Target, a DUF1048 domain-containing protein from the Terrabacteria group: MGLMADKQAWRAHVAAVHDLPRDYEVVYLEIQKYVFKVGPVAADGQEKLLAELLQLFQDGAERQADVLDVTGHDVAAFADELIAGVGGVTLMDRYLAE

Starting antibody Fv, numbered sequentially along each chain: VH: EVQLVESGGGLVQPGGSLRLSCAASGFTISDYEMHWVRQAPGKGLEWVASIDASDDYTSYADSVKGRFTISADTSKNTAYLQMNSLRAEDTAVYYCARRLSDGPFSWMDNAMDYWGQGTLVTVSS VL: DIQMTQSPSSLSASVGDRVTITCRASQSLITNLLAWYQQKPGKAPKLLIYSASKLQSGVPSRFSGSRSGTDFTLTISSLQPEDFATYYCQQADYYGIITFGQGTKVELK

Computed backbone of the complex, before any changes:
């Protein structure tokens, strides 16, 4: 269960992404597209990844940091670290979740 | 038997208004998300608006935002599309459709399993 | 901005042919949230495939859907006379804005 199983929580999440500063919103969406491209993560892992990404970006925007200060200049490497860090999900677990 | 019947189409001048109705039978619209999709003559499908009739959550395509209003009357089991400030590019057959409902992620699956036969709106000077 | 590229725009085929139509999506909320529709002239669209590969009730098994990366494919394994129609894919962007592909017209050769 979680964010994506609850329609109203998902609507709130999407609204919060839309309310990010423009640069943050663009990078959030590019990371989401990257996660889609590199292959499926289990549904609860994807929810956790997106929730953590949103919180990191909201915190960065609140302290007026540039989005690249939050992600580093290699945004793909940042996204790979988010994928690897999701909830103890192993490579085998990702295979089996498919 | 699930049925959706659109009505209210017709000929209207630019700047005019029309209200479309989508009468549903065979299911309760408060259990579903209802959509309007239009198709200009000889063209493809264009999504217009949606409503979750259980809580009146609405969404609109940018091309109609501010001009069109989707609504539902659950006591009549009917969805509506109020179209104001009509333009020539709004000329189309307007379909209502029901979003597929089921399962824990059903609101994220945007497929539409039942469609009406459509009502023609012609906006002409 | 979501971009839905459907190919080909039209094709001519004979009864019995295998037909493949491709829809490329630039993004999705969750894997496999793509639908396929059939529309005949003067009729409303009819849902064929939802969630990329799930066959809607009452749709013949000669229709199938699949995904490879960001490419989604509708396949008709052996075209029948009633399959001459226009086919559309459908997806939503991250904000739930729905976009249809431009359509693929399948015509009798």
């Amino acid at each position: 269960m979680g964010l994506m199983a609850d329609k109203q929580a998902w609507r709130a999440h999407v609204a919060a992404v839309h309310d990010l500063p423009r640069d943050y919103e663009v990078v959030y969406l590019e990371i989401q597209k990257y996660v889609f491209k590199v292959g499926p993560v289990a549904a609860d892992g994807q929810e956790k990844l997106l929730a953590e990404l949103l919180q990191l970006f909201q915190d960065g925007a609140e302290r007026q940091a540039d989005v690249l200060d939050v992600t580093g200049h290699d945004v793909a490497a940042f996204a790979d670290e988010l994928i690897a860090g999701v909830g103890g999900v192993t490579l085998m677990d990702r295979y089996l979740a498919e | 038997e699930v049925q959706l019947v659109e009505s209210g189409g017709g000929l209207v001048q630019p700047g005019g208004s029309l209200r479309l109705s989508c009468a549903a039978s065979g299911f309760t619209i408060s259990d579903y998300e209802m959509h309007w999709v239009r198709q200009a003559p000889g063209k493809g499908l264009e999504w217009v608006a949606s409503i979750d009739a259980s809580d009146d959550y609405t969404s609109y395509a940018d091309s109609v935002k501010g001009r069109f209003t989707i609504s539902a009357d659950t006591s009549k089991n009917t969805a509506y599309l109020q179209m104001n400030s009509l333009r020539a590019e709004d000329t189309a057959v307007y379909y209502c459709a029901r979003r597929l409902s089921d399962g824990p992620f059903s609101w994220m699956d945007n497929a539409m399993d039942y469609w009406g036969q459509g009502t023609l709106v012609t906006v002409s000077s | 901005d979501i971009q839905m590229t459907q190919s080909p725009s039209s094709l001519s085929a004979s009864v019995g042919d295998r037909v493949t139509i491709t829809c490329r999506a630039s993004q999705s909320l969750i894997t496999n949230l793509l639908a396929w529709y059939q529309q005949k002239p003067g009729k409303a669209p009819k849902l064929l495939i939802y969630s990329a590969s799930k066959l809607q009730s009452g749709v013949p098994s000669r229709f199938s859907g699949s995904r490879s990366g960001t490419d989604f494919t509708l396949t008709i394994s052996s075209l029948q006379p009633e399959d001459f129609a226009t086919y559309y894919c459908q997806q939503a962007d991250y904000y739930g804005i729905i976009t249809f592909g431009q359509g693929t017209k399948v015509e009798l050769k």

All structures and binding changes here were computed by a model that assesses predicted interfaces, and none was measured.

## Round 1

Heavy D52S/Y57P decreased predicted affinity. In CDR-H2, Asp52 had formed salt bridges with target Lys7 and Arg11, while Tyr57 lay against that arginine. The variant could not be placed reliably, perhaps because it had lost both a complementary charge and an aromatic surface at this basic patch. The starting design remained the parent.

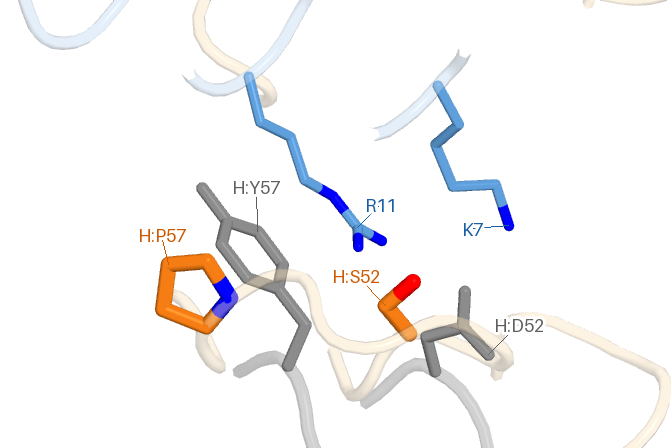
Heavy D52S/Y57P overlaid on the parent's pose near target Lys7 and Arg11, with old side chains gray, new ones orange and target residues blue. The close-ups each come from a single predicted structure, whose polar contacts are dashed; the text follows the consensus of the predictions, so the two can differ.

## Round 2

With heavy Y57L and light Y95R, the modelled interaction got weaker. Heavy Tyr57 had rested against target Arg11. Light Tyr95, in CDR-L3, had covered target Val14, His18 and Leu29 and hydrogen-bonded to Glu25. Arginine might pair with that glutamate but would probably fit the nonpolar surface less well. No dependable binding geometry emerged, and the parent was retained.

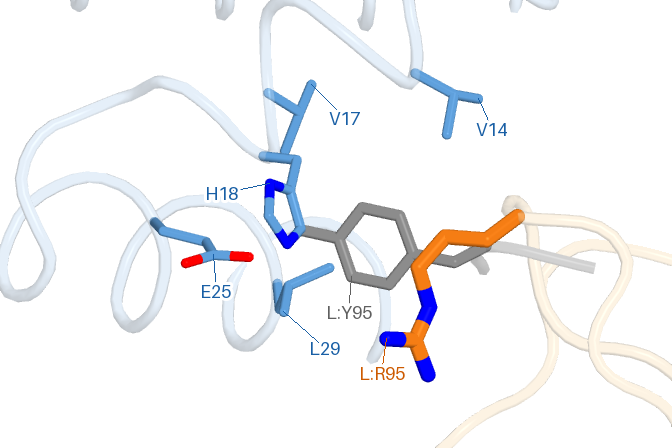
Light Y95R overlaid on the parent's pose near target Val14, His18, Glu25 and Leu29.

## Round 3

Light S28N/Y94F produced a large increase in predicted affinity and became the parent. In CDR-L3, Phe94 kept the tyrosine's contacts with target Trp10, Val14, Val17, Tyr28, Leu29 and Gln32, while giving up hydrogen bonds to His13 and Tyr28. This largely hydrophobic site may prefer a ring without a hydroxyl to bury.

In CDR-L1, Ser28 had made a backbone hydrogen bond to target Gln32 and touched Phe36, whereas Asn28 only grazed Lys37. Heavy Asp52 also gained packing against target Arg11. The contributions of the two mutations could not be separated.

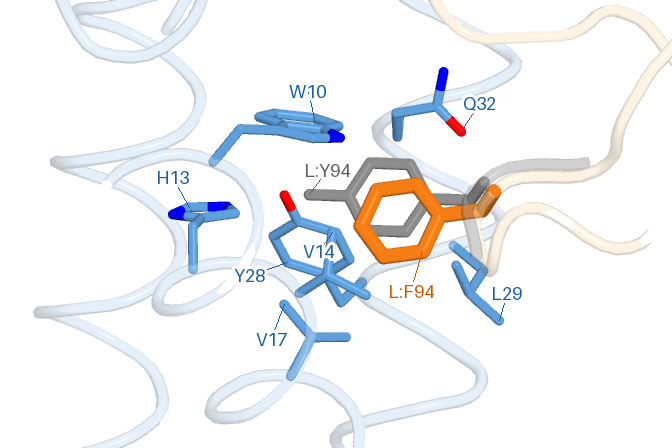
Light Y94F among target Trp10, His13, Val14, Val17, Tyr28, Leu29 and Gln32.

## Round 4

Predicted affinity was essentially unchanged by light L29M/T31S. Light Leu29 had only brushed target Gln32 and Phe36, and the methionine was similarly marginal near Lys33. Shortening light Thr31 to serine loosened its contact with target Phe36, and the pose shifted. These CDR-L1 contacts appeared peripheral, and neither mutation was kept.

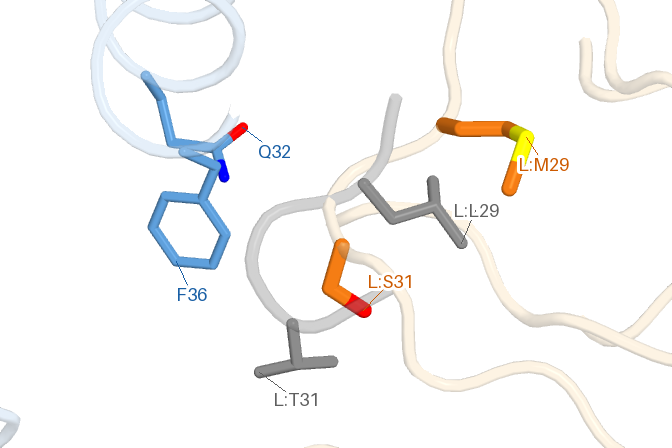
Light L29M/T31S beside target Gln32 and Phe36.

## Round 5

Heavy E33Y/F105Y strengthened the modelled interaction, and both mutations were carried forward. In CDR-H1, Tyr33 replaced the glutamate's salt bridge to target Arg11 with a hydrogen bond. In CDR-H3, Tyr105 retained the phenylalanine's contact with target Ala43 and also reached Met4. The binder repositioned, and light Ile30 lost contact with target Trp10. Added packing with a preserved polar link may have outweighed these losses.

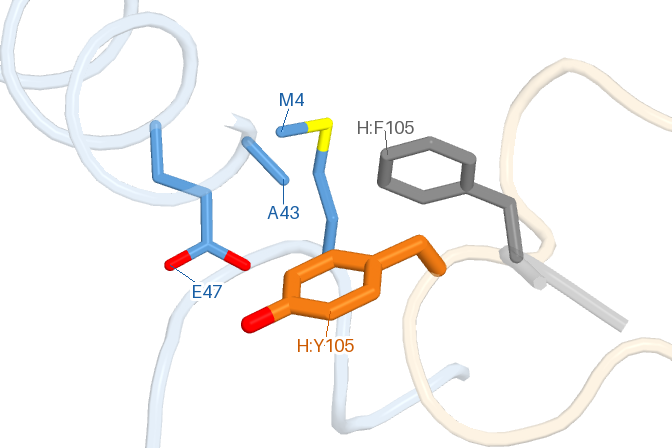
Heavy F105Y near target Met4, Ala43 and Glu47.

## Round 6

Light L29G/F94L lowered predicted affinity. Glycine left the faint contacts of light position 29 with target Gln32 and Phe36 much as they were. Light Leu94 still touched target Trp10, Val14 and Leu29 but no longer reached Val17, Tyr28 or Gln32. Incomplete filling of this site was the likelier cause, although glycine may also have loosened CDR-L1. The parent stood.

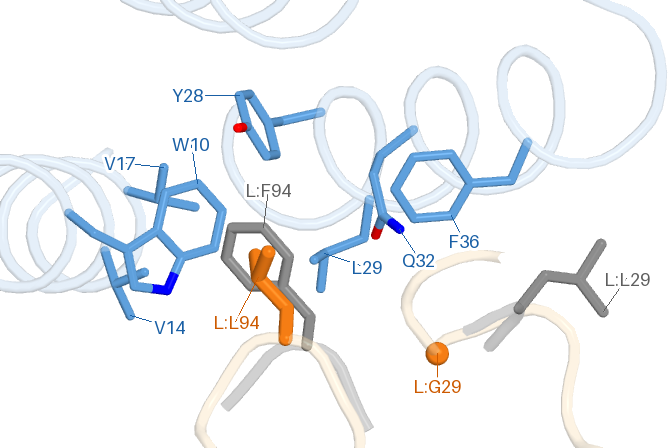
Light L29G/F94L with target Trp10, Val14, Val17, Tyr28, Leu29, Gln32 and Phe36.

## Round 7

The modelled interaction became much weaker with light N28D/F94S, and the pair was dropped. Light Asn28 had made no stable target contact, whereas Phe94 had spanned the hydrophobic site around target Trp10, Val14 and Leu29. A small, polar serine would leave most of that surface uncovered, which may explain why the model found no convincing pose.

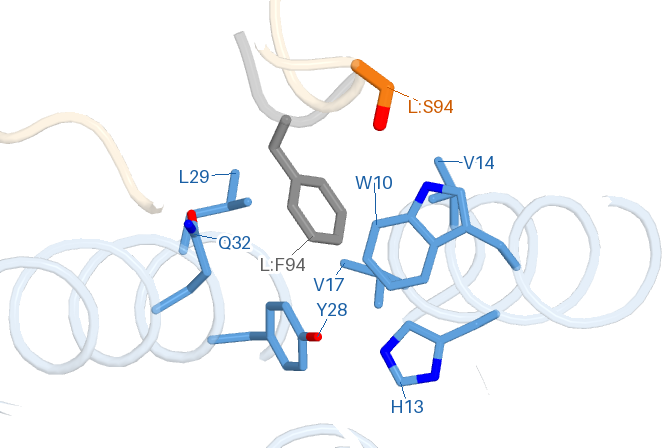
Light F94S overlaid on the parent's pose near target Trp10, Val14, Val17, Tyr28 and Leu29.

## Round 8

Heavy Y105M with light Y95E sharply decreased predicted affinity. Heavy Tyr105 had contacted target Met4 and Ala43, and light Tyr95 had lain over target Val14 and Leu29 while hydrogen-bonding to Glu25. Both rings were removed, and the new glutamate would probably face a like charge in target Glu25. The variant's placement was uncertain, and it was discarded.

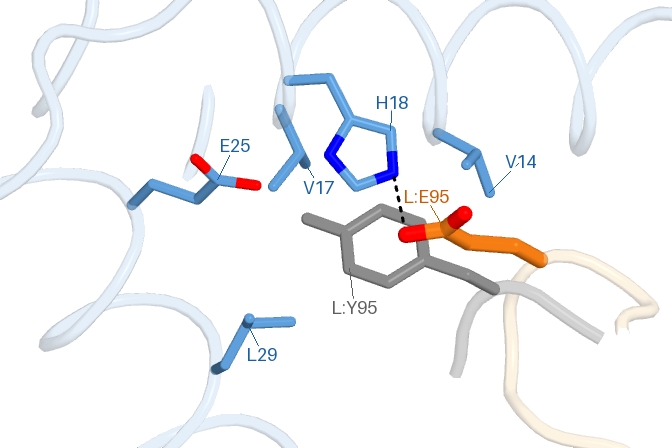
Light Y95E beside target Val14, Val17, His18, Glu25 and Leu29.

## Round 9

Combining heavy P104E with light F94Y greatly weakened the modelled interaction. Heavy Pro104 had no persistent target contact, but its rigid backbone may have shaped CDR-H3. Light Tyr94 returned a hydroxyl to the hydrophobic site that Phe94 had occupied. Either change could have contributed, and the lack of a reliable pose left the cause unresolved. The parent was kept.

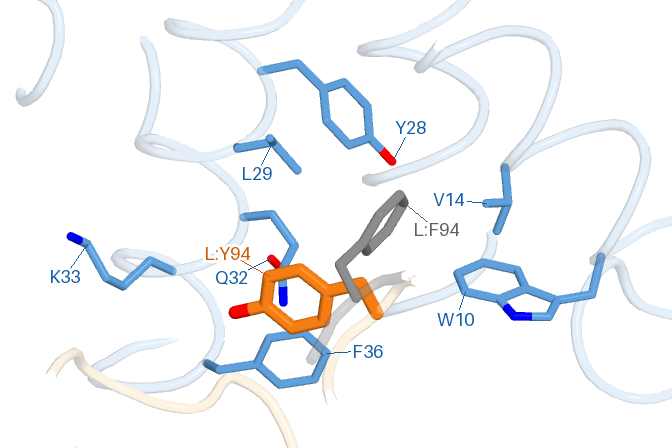
Light F94Y overlaid on the parent's pose near target Trp10, Val14, Tyr28, Leu29 and Gln32.

## Round 10

After heavy D52G and light Y95M, predicted affinity decreased steeply. Glycine removed the carboxylate that had paired with target Lys7 and Arg11. Methionine could offer a nonpolar surface to target Val14 and Leu29, but could not reproduce the tyrosine's hydrogen bond to Glu25. Losing polar anchors on both chains may explain the poorly defined complex, and neither mutation was retained.

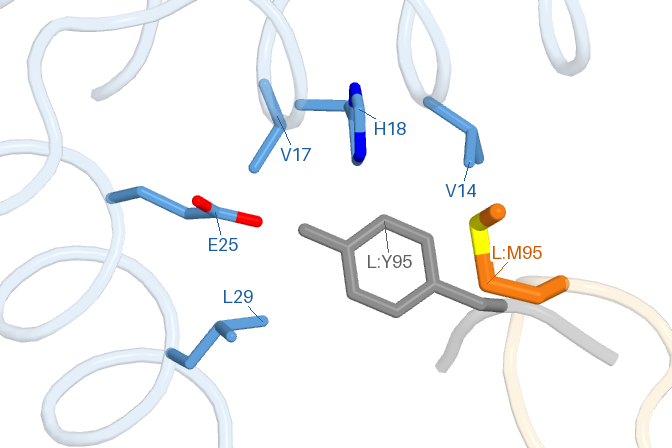
Light Y95M overlaid on the parent's pose near target Val14, His18, Glu25 and Leu29.

## Round 11

Heavy W107F with light F94Y gave a much weaker modelled interaction and was set aside. In CDR-H3, Phe107 kept the tryptophan's contacts with target Met4 and Trp10 and added Phe36. Light Tyr94 hydrogen-bonded to target Gln32 but lost Trp10, Val17 and Tyr28, suggesting that it sat less fully in its site.

In the shifted pose, light Ile30 reached target Leu29, while light Tyr95 traded that leucine for packing against target Glu25. Heavy Asp55 lost a hydrogen bond to target Gln8, and light framework Arg67 approached the similarly charged target Lys33.

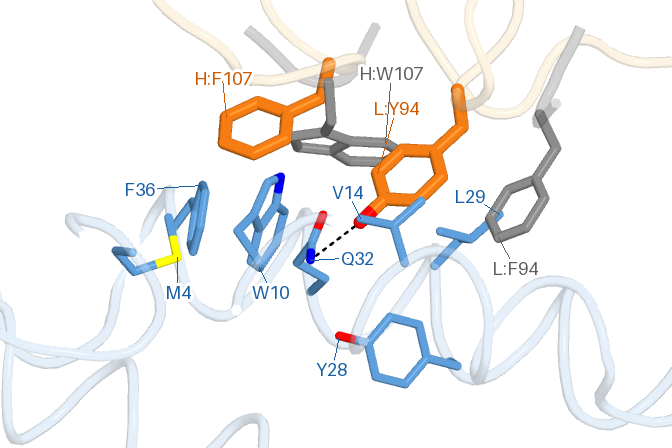
Heavy W107F and light F94Y near target Met4, Trp10, Val14, Leu29, Gln32 and Phe36, with the parent overlaid on the new pose.

## Round 12

Heavy S106Y with light N28L left predicted affinity about level, so the parent continued. Neither serine nor tyrosine at heavy position 106 engaged the target consistently. Unlike the asparagine, light Leu28 touched target Phe36 and made a backbone hydrogen bond to Gln32. These contacts brought no net benefit, again suggesting that this CDR-L1 edge mattered little.

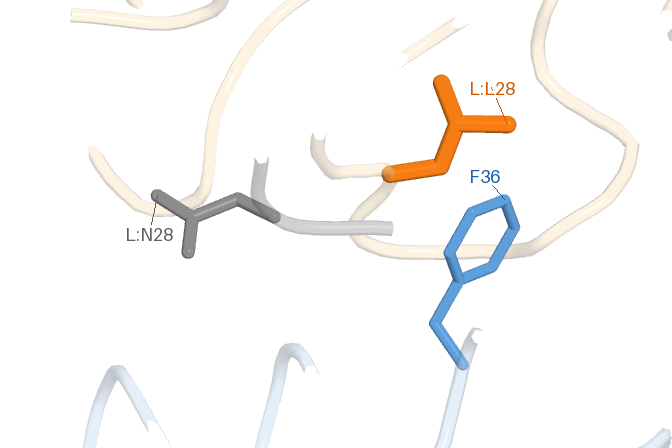
Light N28L beside target Phe36, with the parent overlaid on the new pose.

## Round 13

A decrease in predicted affinity followed heavy S54D with light F94I. In CDR-H2, Asp54 turned the serine's hydrogen bond to target Lys7 into a salt bridge, and light framework Phe72 gained contact with target Phe36. However, light Ile94 held only target Trp10 and Leu29, losing Val14, Val17, Tyr28 and Gln32. The smaller side chain's lost coverage probably outweighed the gains, and the pair was not adopted.

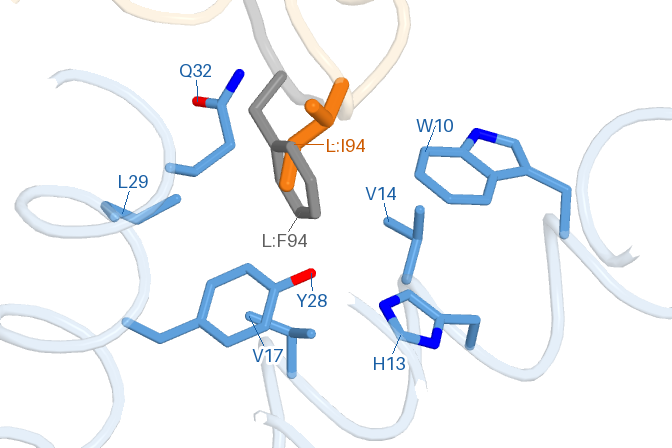
Light F94I among target Trp10, Val14, Val17, Tyr28, Leu29 and Gln32.

## Round 14

Light F94L/Y95H made the modelled interaction far weaker. The parent's adjacent rings had shared target Val14 and Leu29, with Tyr95 also bonding to target Glu25. Leucine had already covered less of the site in round 6, and histidine is shorter and less hydrophobic than tyrosine. Shrinking both may have undermined the CDR-L3 anchor. No credible pose was obtained, and the parent remained.

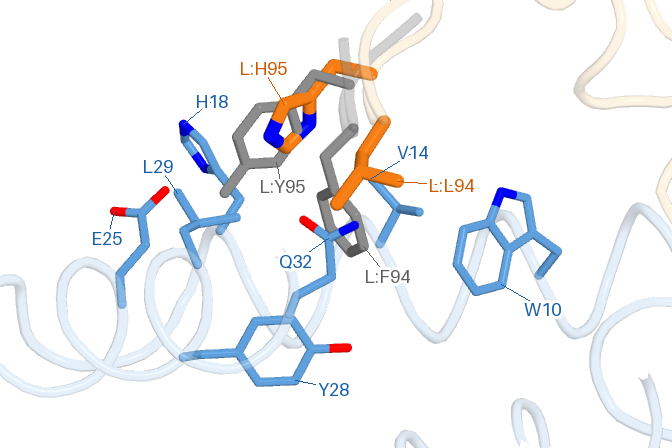
Light F94L/Y95H overlaid on the parent's pose near target Trp10, Val14, Glu25, Tyr28 and Leu29.

## Round 15

Predicted affinity fell substantially with heavy D52Q/W107V, which was also discarded. Glutamine lacks the charge with which Asp52 had engaged target Lys7 and Arg11, and valine offers far less surface than Trp107 had presented to target Met4 and Trp10. Either loss could have accounted for the model's inability to settle on a binding mode.

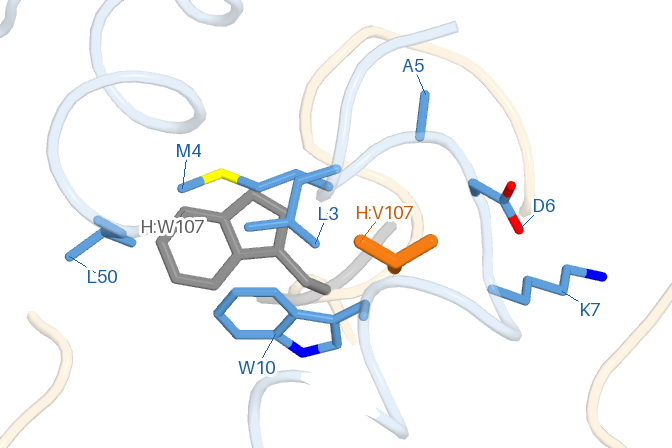
Heavy W107V near target Leu3, Met4, Asp6, Lys7 and Trp10.

## Round 16

Heavy R99E/M108I increased predicted affinity and became the parent. Neither CDR-H3 residue had been in steady contact with the target in the preceding parent, although Arg99 had sat near the like charge of target Lys7 in the starting design. Glu99 now formed a salt bridge with that lysine, and Ile108 nestled against target Trp10, so both plausibly helped.

As the pose moved, heavy Asp31 reached target Leu3 and heavy Tyr33 gained packing with target Met4 and Lys7. Heavy Asp52 gave up its salt bridge to target Lys7, and heavy Asp55 its hydrogen bond to target Gln8.

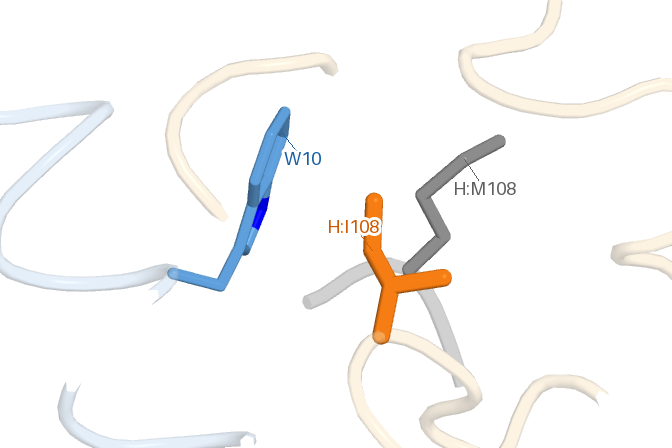
Heavy M108I beside target Trp10, with the parent overlaid on the new pose.

## Round 17

Heavy Y33W with light Y95M weakened the modelled interaction considerably and was not kept. Heavy Tyr33 had lain against target Met4 and Lys7 while hydrogen-bonding to Arg11, an arrangement that bulkier tryptophan might not preserve. Methionine again removed the hydroxyl linking light Tyr95 to target Glu25. The predicted placement was too uncertain to show which mattered more.

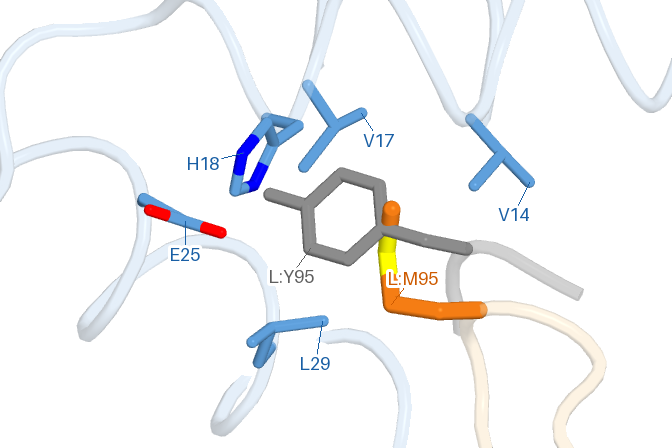
Light Y95M beside target Val14, Val17, His18, Glu25 and Leu29.

## Final design

The round 16 design ranked best overall, carrying heavy E33Y/R99E/F105Y/M108I and light S28N/Y94F. Its predicted affinity was far above that of the start, and its interface was modelled with moderate confidence.

Final sequences: VH: EVQLVESGGGLVQPGGSLRLSCAASGFTISDYYMHWVRQAPGKGLEWVASIDASDDYTSYADSVKGRFTISADTSKNTAYLQMNSLRAEDTAVYYCARELSDGPYSWIDNAMDYWGQGTLVTVSS VL: DIQMTQSPSSLSASVGDRVTITCRASQNLITNLLAWYQQKPGKAPKLLIYSASKLQSGVPSRFSGSRSGTDFTLTISSLQPEDFATYYCQQADFYGIITFGQGTKVELK

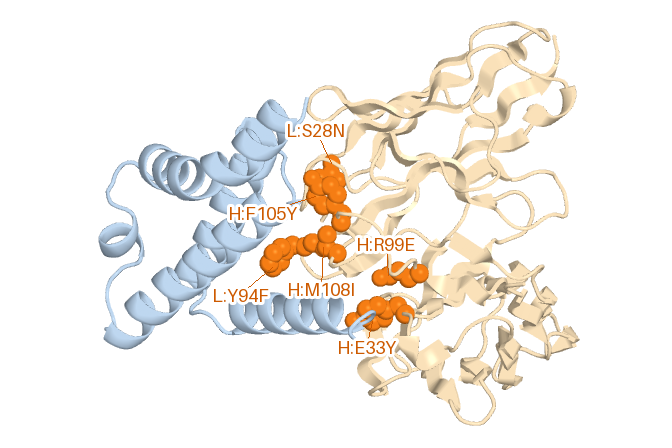
The final complex, with the target pale blue, the binder pale orange and side chains that differ from the start as orange spheres.

## What the predictions favored

Mutations were always made in pairs, so preferences at single positions remained inferences. On the light chain, the predictions favored phenylalanine at position 94, filling the largely helical, hydrophobic site of target Trp10, Val14, Val17, Tyr28, Leu29 and Gln32. Beside it they favored Tyr95, whose ring covered target Val14 and Leu29 while its hydroxyl reached Glu25. Every variant that replaced either residue had lower predicted affinity.

On the heavy chain, they favored acidic groups facing the target's basic patch: Glu99 for target Lys7, and Asp52 and Asp55 for target Arg11. Heavy Tyr33 and Tyr57 supplied aromatic packing around this patch, and the CDR-H3 backbone hydrogen-bonded to target Lys7. Bulky nonpolar side chains at heavy Trp107 and Ile108 suited target Trp10, while heavy Tyr105 lay against target Ala43 and bonded to its backbone.

Extra CDR-L1 contact with target Phe36 brought no predicted gain. The changes to avoid were smaller or hydroxyl-bearing side chains at light position 94, loss of the tyrosine at light 95, neutralizing heavy Asp52, shrinking heavy Trp107, and placing like charges near target Lys7 or Glu25.